# A minibinder on the strands and loops of ecotin

The binder covers a patch of ecotin made of an exposed strand and the loops beside it. The strand offers backbone hydrogen bonds, while the surrounding surface is partly nonpolar and rimmed with charged side chains. Ecotin, here from Enterobacterales, is a periplasmic inhibitor of serine proteases.

Target sequence: MNRATIAGWVLTGISGLFALSASANDSLKAYPTTLPGLHRHVIQLPTLANEADQQVELIIGKEEQVDCNATSLLGTLTTETVKGWGYDYYQVAIKPGRLSTKMACVPNTKKKRFITLPLDTAQRFIRYNSKLPIVVYAPQEIAINYRIWQAKSAVMTAEQK

Starting binder, 63 residues: MTEEELSEAEVEAGSNNVYQYDGDGNWRRVPIEDLSEPVLELIDEQLRERLRERFEAEREAQQ

Structure prediction before any mutation:
């Protein structure tokens, strides 16, 4: 390890990544508190013995009055890297408008529903890792919800037929 | 009719074109080839849910 890597605010040759791993309270210091027009959402996961068996599903959306038609938000979820630190964060951008079907609905049947931003599988499911926060920046009206998926411990074998 | 059967019938209808709506009364049909798989999956899931809600309401009304 040379002095350029000591850049070095990590005197032991350990980068800020290891410092964040050593303290949950310090894990957020590398992340901006806000970004222009965006609010920071933080998911901190508890330590588990079986973290490799878990995934975190992101559920990004807002409540809206909608009729019988299927409706989704328009926008993107992108992965960004904190400059100088190498930590990843996510950024939500919502476009005006919606994607929707256009069926005839029974009149006056709008309900409050949570409409979501469609995500690719790779974006939707994040590895469970209690050592790193999941940091998402999103517009004011957007909620960042999540759900934990757990694999069963048993590995099964397919039949040869 | 089961939920599985109802969902299959609704999906087979193929009548559920997808539109982009700008909130000002403007609708533009989005060709199916321009819809991503996550959009298609979301639309399908929601339409199945709506169908289940409708049939539950109809069954309750027929008691």

All structures here are models, so every effect on binding is a prediction rather than a measurement.

The binder's first strand pairs with the target backbone at Arg98 and Ser100, and its second strand adds Trp27 alongside. Its second helix runs from target Pro118 past Ala70 to Arg113. Each variant is made from, and compared with, the best design so far, which I call the template.

## The paired strand and the helix face

The first variant is Tyr19Asp + Glu53Tyr. Binder Tyr19 pairs its backbone with target Ser100 and rests against Lys102, while binder Glu53 forms a salt bridge with target Arg113. The combination is predicted to be strongly deleterious. No reliable bound arrangement emerges, and the loss of either the ring or the salt bridge could be responsible.

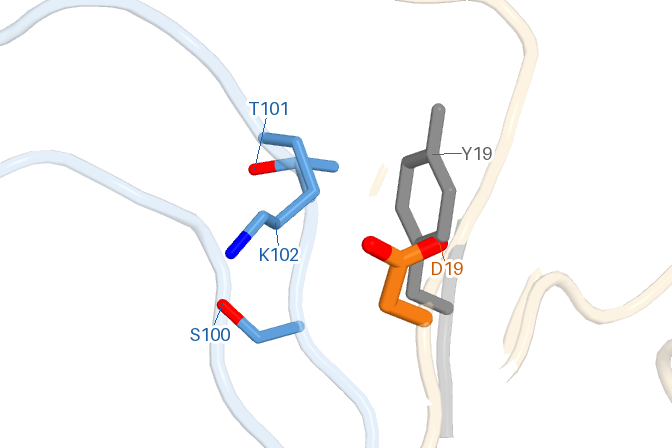
Tyr19Asp beside target Ser100, Thr101 and Lys102, with the old side chain gray, the new one orange and target residues blue. Dashes in these pictures mark polar contacts in a single prediction; some don't hold up in repeat predictions, and the text doesn't count them.

Gln46Asn shortens a helix residue that touches target Ala70 and hydrogen-bonds to the backbone of Thr71. Predicted binding is weaker. Asparagine keeps the Ala70 contact but loses the hydrogen bond, probably because its amide falls one methylene short.

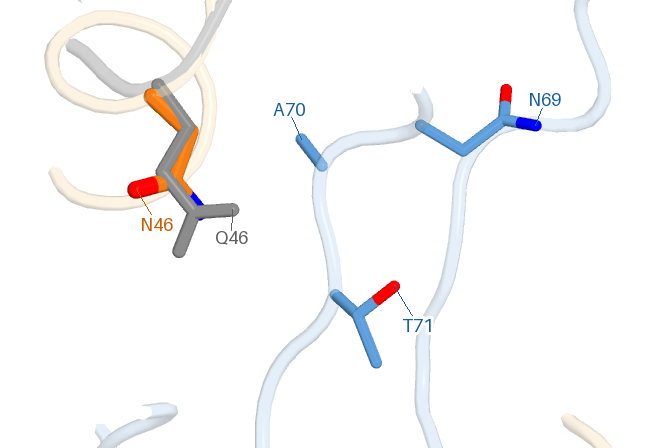
Gln46Asn with target Asn69, Ala70 and Thr71.

Tyr19Lys + Tyr21Lys replaces the tyrosines whose backbones pair with target Ser100 and Arg98, respectively. This variant underperforms badly in silico, and its placement on ecotin is uncertain. Lysine can make the same backbone bonds, so I suspect lost aromatic packing or repulsion from target Arg98 and Lys102.

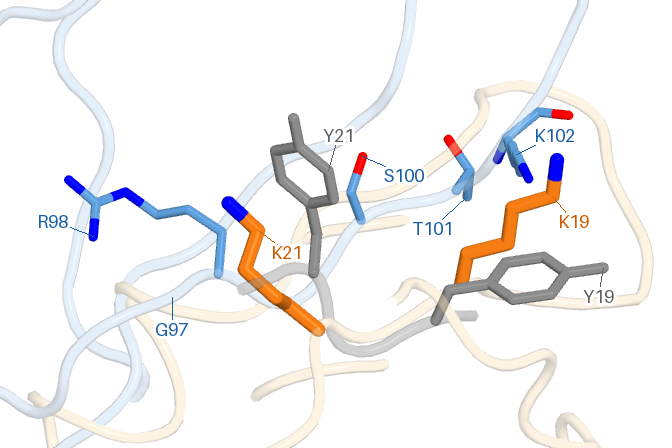
Tyr19Lys + Tyr21Lys laid onto the template's pose, near target Arg98, Ser100 and Lys102.

Val18His + Trp27Tyr involves both binder strands: Val18 leans on target Leu99, and Trp27 covers target Ser100 and Lys102. The predicted effect is negative, with no well-defined complex. A polar imidazole may suit Leu99 poorly, although its effect cannot be separated from that of the smaller ring at 27.

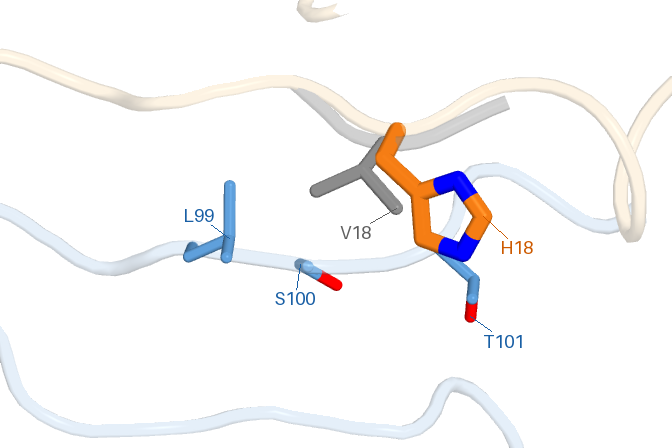
Val18His next to target Leu99, Ser100 and Thr101.

## The helix along the Cys68–Thr71 loop and Arg113

Glu53Leu puts a nonpolar side chain in place of the binder's salt-bridge partner for target Arg113. It is predicted to be damaging. The binder no longer settles convincingly on the target, which suggests that the charge pair helps locate this end of the helix.

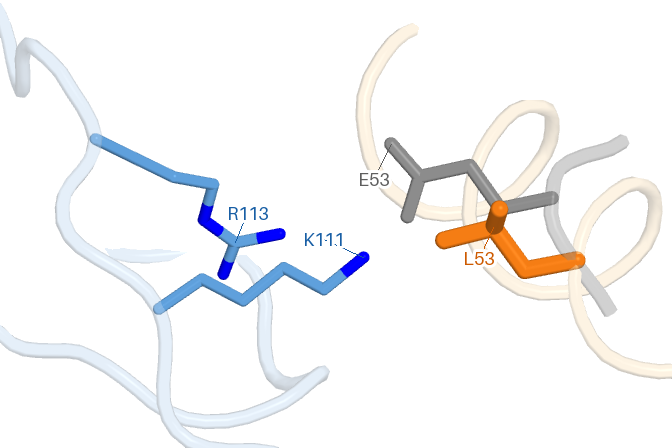
Glu53Leu facing target Lys111 and Arg113.

Gln46Glu turns the amide beside target Ala70 and Thr71 into a carboxylate of similar shape. The variant underperforms in silico and has no dependable docking geometry. Glutamate cannot donate a hydrogen bond to a backbone carbonyl, and its charge may be costly to shield from water.

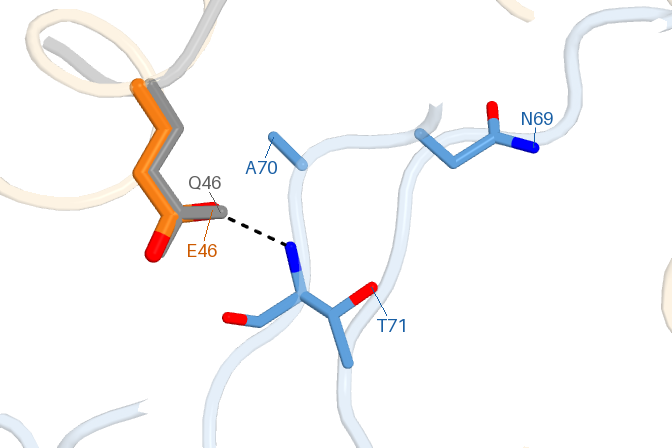
Gln46Glu beside target Asn69, Ala70 and Thr71.

Arg50Asp reverses the charge of a binder residue lying against target Cys68 and the similarly positive Arg113. The change is predicted to be deleterious, leaving the complex poorly defined. The long arginine's packing may be worth more than the repulsion costs, and aspartate is probably too short to replace it.

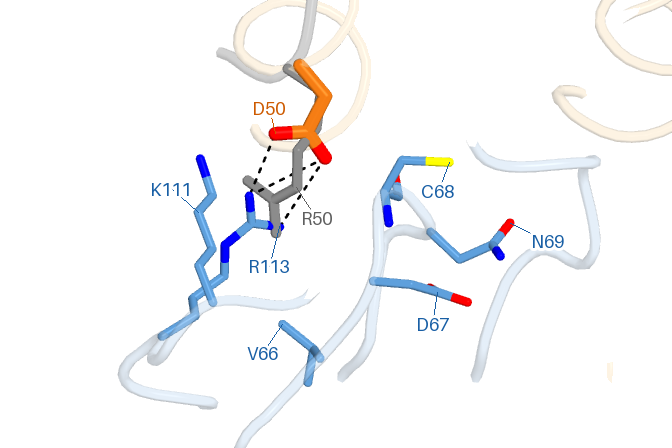
Arg50Asp among target Asp67, Cys68, Lys111 and Arg113.

Leu47Ile moves the branch point of a side chain that touches target Ala70, Thr101 and Met103. It is predicted to be neutral, and the template keeps leucine. Isoleucine makes no persistent contact with ecotin, so the contacts do not explain why it is tolerated.

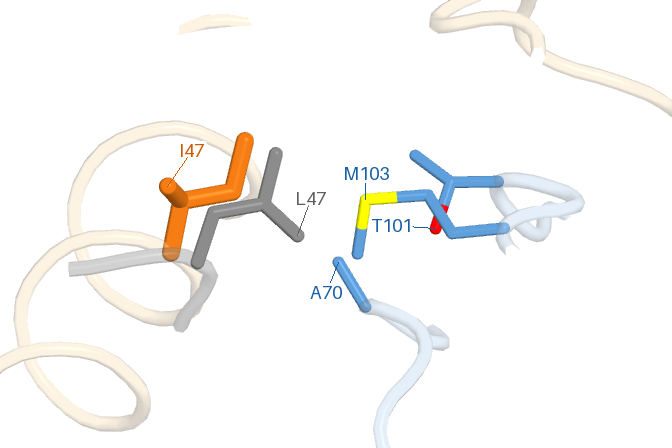
Leu47Ile with target Ala70, Thr101 and Met103.

In Asn16Leu + Gln46Met, the asparagine, on the binder's first helix, only grazes target Thr101 and Met103, while the glutamine contacts Ala70 and bonds to Thr71. Predicted binding is weaker. Leu16 brushes Thr101, Met46 lies against Ala70 and Thr71, and binder Leu42 loses touch with target Ser72. Nonpolar contact may not repay the missing hydrogen bond, though either change could contribute.

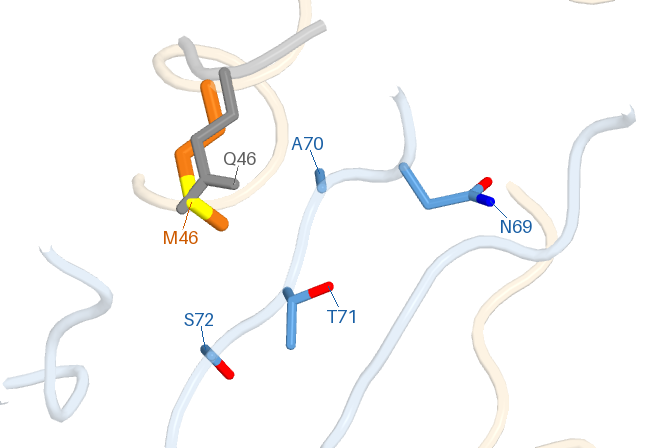
Gln46Met alongside target Asn69, Ala70, Thr71 and Ser72.

## The strands facing Arg98 to Lys102

Gln20Ile + Trp27Lys replaces a glutamine that sits against target Leu74 and Leu99, together with the indole over Ser100 and Lys102. The predicted effect is strongly negative, and no trustworthy binding mode remains. Placing a lysine beside target Lys102 is a plausible cause, but the change at 20 may also matter.

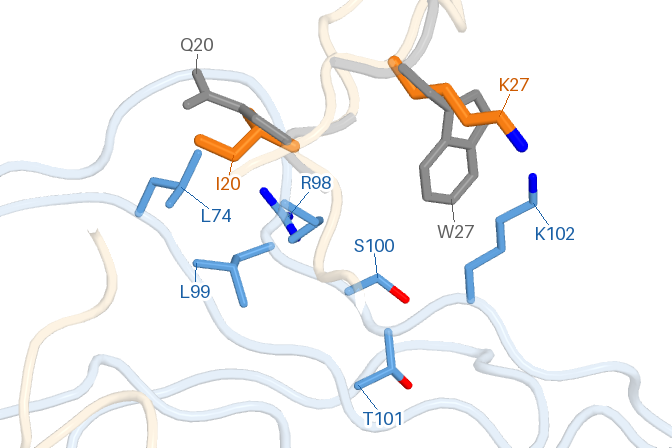
Gln20Ile + Trp27Lys near target Leu74, Leu99, Ser100 and Lys102.

Tyr21Ile + Trp27Val exchanges the tyrosine paired with target Arg98 and that same tryptophan for smaller, aliphatic residues. The variant outperforms in silico and becomes the template. Ile21 keeps the backbone bond to Arg98, while Val27 touches Lys102 but not Ser100. With no contact gained, the benefit may come from the preference of β-branched residues for strands, and it cannot be assigned to either change alone.

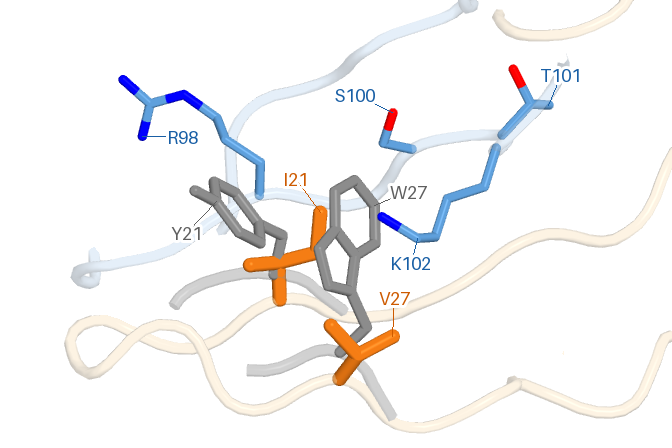
Tyr21Ile + Trp27Val opposite target Arg98, Ser100, Thr101 and Lys102.

## The helix between Ser72 and Pro118

Leu42Tyr enlarges the binder residue that lies against target Ser72 and Pro118. It is predicted to be beneficial and is carried forward. Tyrosine retains that packing, extends it to Thr71, and hydrogen-bonds to the backbones of target Thr71 and Thr116. Elsewhere, binder Asn17 now packs and hydrogen-bonds with target Lys102, while binder Gln20 leaves Leu99 and Gln46 gives up its bond to Thr71. A ring tipped with a hydroxyl probably suits this mixture of nonpolar surface and exposed backbone.

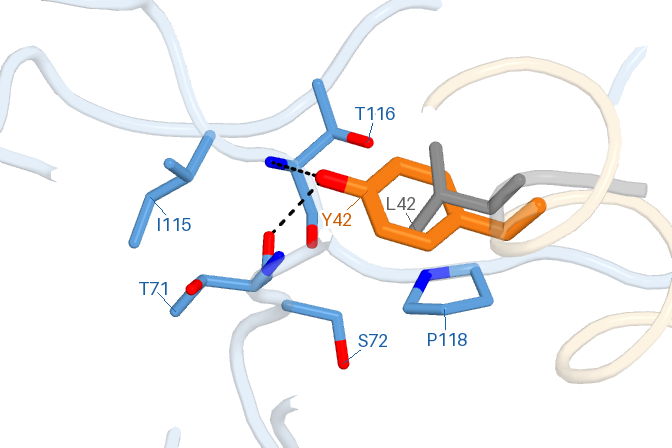
Leu42Tyr among target Thr71, Ser72, Thr116 and Pro118.

## Around Lys102 and the arginines at the rim

Tyr19Asn puts a small amide at the position that pairs with target Ser100 and rests on Lys102. Predicted binding is much weaker. Asn19 preserves those contacts, but binder Asn17 trades its bonds to the Lys102 backbone for another hydrogen bond to that residue, and binder Arg50 gains a bond to the target Cys68 backbone. The ring may support the local strand geometry, which would fit the poor showing of the variants carrying aspartate or lysine here.

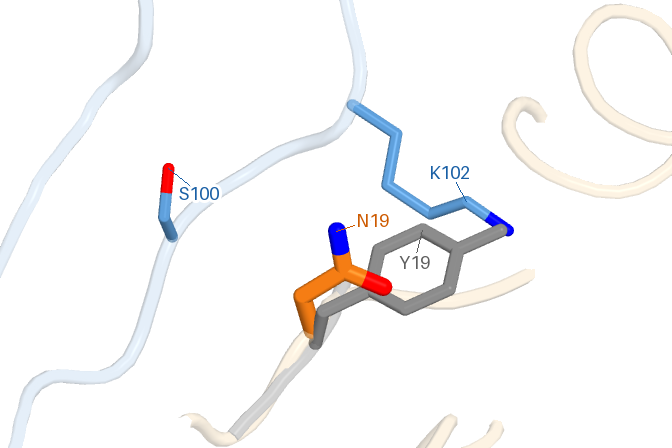
Tyr19Asn beside target Ser100 and Lys102.

Asn17Asp adds a charge to the binder loop residue that nestles against target Lys102 and bonds to its backbone. The change is predicted to be severely damaging, and the binder's position becomes uncertain. An acid near lysine might seem attractive, but the site probably needs the amide's ability to donate a hydrogen bond.

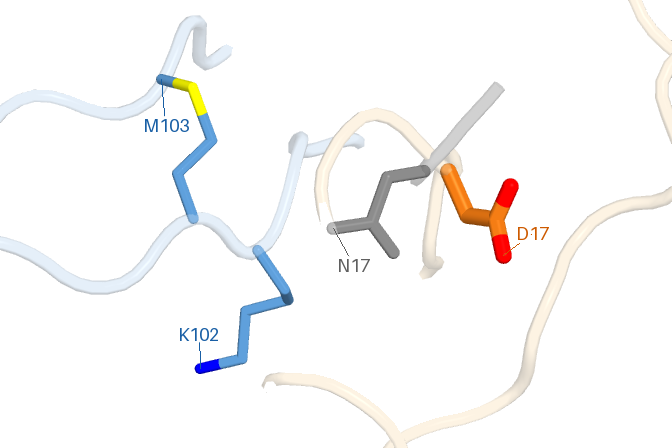
Asn17Asp with target Lys102 and Met103.

Glu53Val replaces the acid paired with target Arg113 by a short, branched side chain. It underperforms by a wide margin in silico. Valine has no lasting target contact, and binder Asn17 loses part of its hold on Lys102, although binder Arg50 gains a bond to the Cys68 backbone. As with leucine, the missing salt bridge is the likely cause, perhaps compounded by valine's low helix propensity.

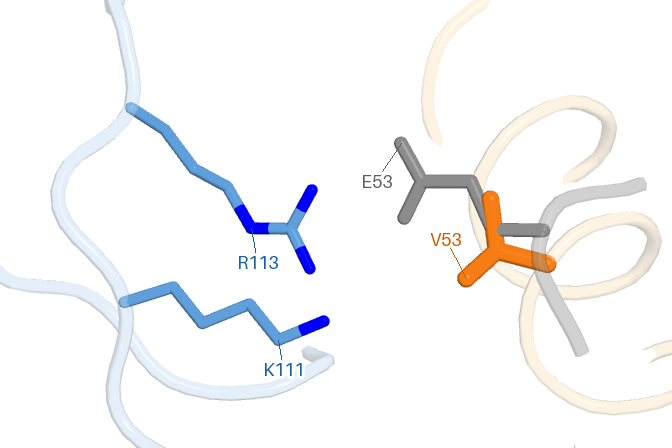
Glu53Val opposite target Lys111 and Arg113.

Ile21Gln + Glu45Trp changes the strand residue paired with target Arg98 and a helix glutamate that, in this template, forms a salt bridge with target Arg124. The pair is predicted to be highly deleterious and yields no clear bound structure. A less stable strand, the lost charge pair or the indole's bulk could each play a part.

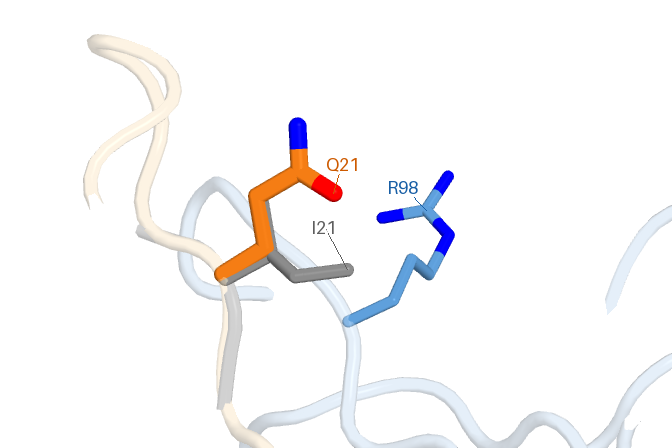
Ile21Gln next to target Arg98.

## The second strand and the middle of the helix

Val27Trp returns the starting residue to a position where valine, in the current template, has no consistent contact with ecotin. Predicted binding is stronger, and this becomes the template. Trp27 lies against target Lys102, and binder Ile21 now packs against Arg98. The broad indole probably reaches the lysine's aliphatic stem more readily than valine does. This hints that Ile21 drove the earlier joint gain, though Tyr42 has since altered the background.

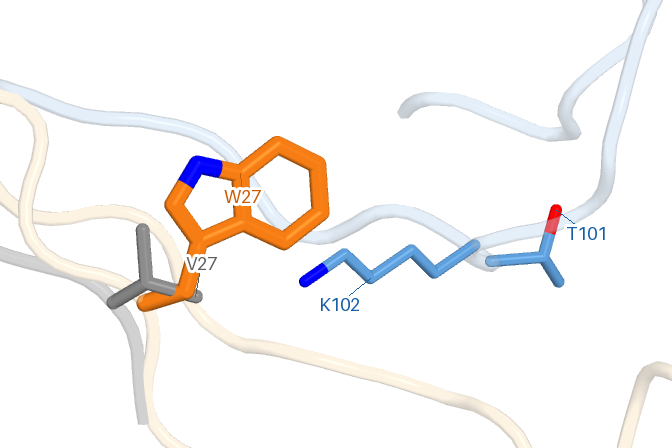
Val27Trp beside target Thr101 and Lys102.

Gln46Phe places an aromatic ring where glutamine now touches only target Ala70. The predicted effect is negative, even though phenylalanine reaches target Asn69 and Arg113 as well as Ala70. The contacts do not explain this, since the Thr71 hydrogen bond is already absent from the template. A flexible, neutral amide of glutamine's length may simply fit this loop better.

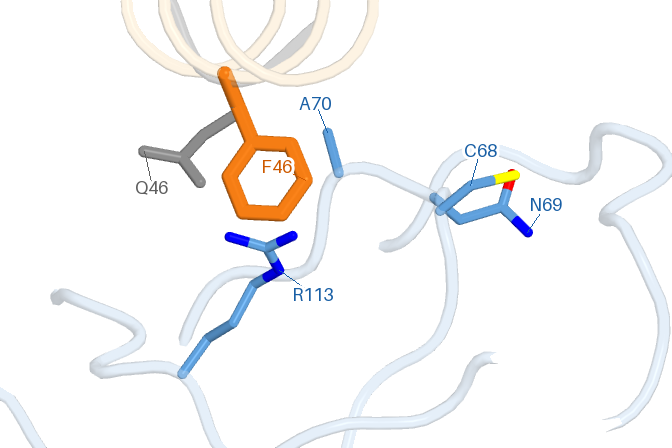
Gln46Phe among target Cys68, Asn69, Ala70 and Arg113.

## The whole interface

The best design carries Tyr21Ile + Leu42Tyr, with tryptophan restored at 27. It far outperforms the starting binder in silico, and its interface is modeled with confidence.

Final sequence: MTEEELSEAEVEAGSNNVYQIDGDGNWRRVPIEDLSEPVLEYIDEQLRERLRERFEAEREAQQ

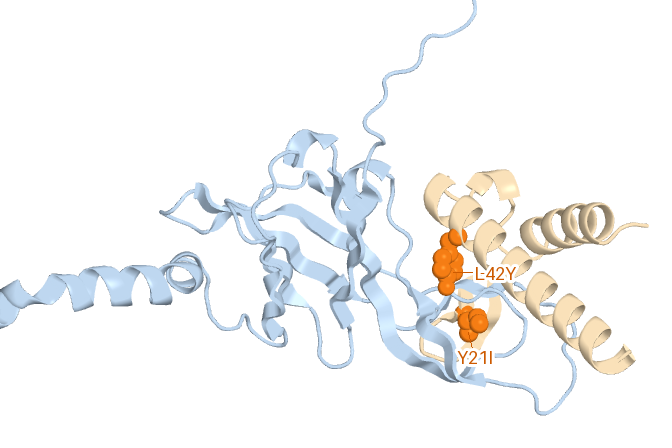
The final complex, with ecotin pale blue, the binder pale orange, and the side chains changed by Tyr21Ile + Leu42Tyr as orange spheres.

The predictions favor a binder that pairs with ecotin's backbone at Arg98, Ser100 and Lys102, through isoleucine at 21, tyrosine at 19 and asparagine at 17. Tryptophan at 27 adds a broad ring against target Lys102, while binder Val18 and Gln20 cover target Leu99 and Leu74.

On the helix, they favor tyrosine at 42, which combines packing against target Pro118 with a hydrogen bond to the Thr71 backbone. They also favor glutamine at 46, a long arginine at 50, and glutamate at 53 to meet target Arg113. Binder Glu45 pairs with target Arg124, though its contribution is not isolated. Binder Pro38, Val39 and Ile43 supply nonpolar contacts whose alternatives are untested, and position 47 accepts leucine or isoleucine.

The models argue against acids at 17, 46 or 50, aliphatic residues at 53, and giving up the ring at 19. Lysines on the strands facing target Arg98 and Lys102 also look unfavorable, although that evidence comes only from combined changes.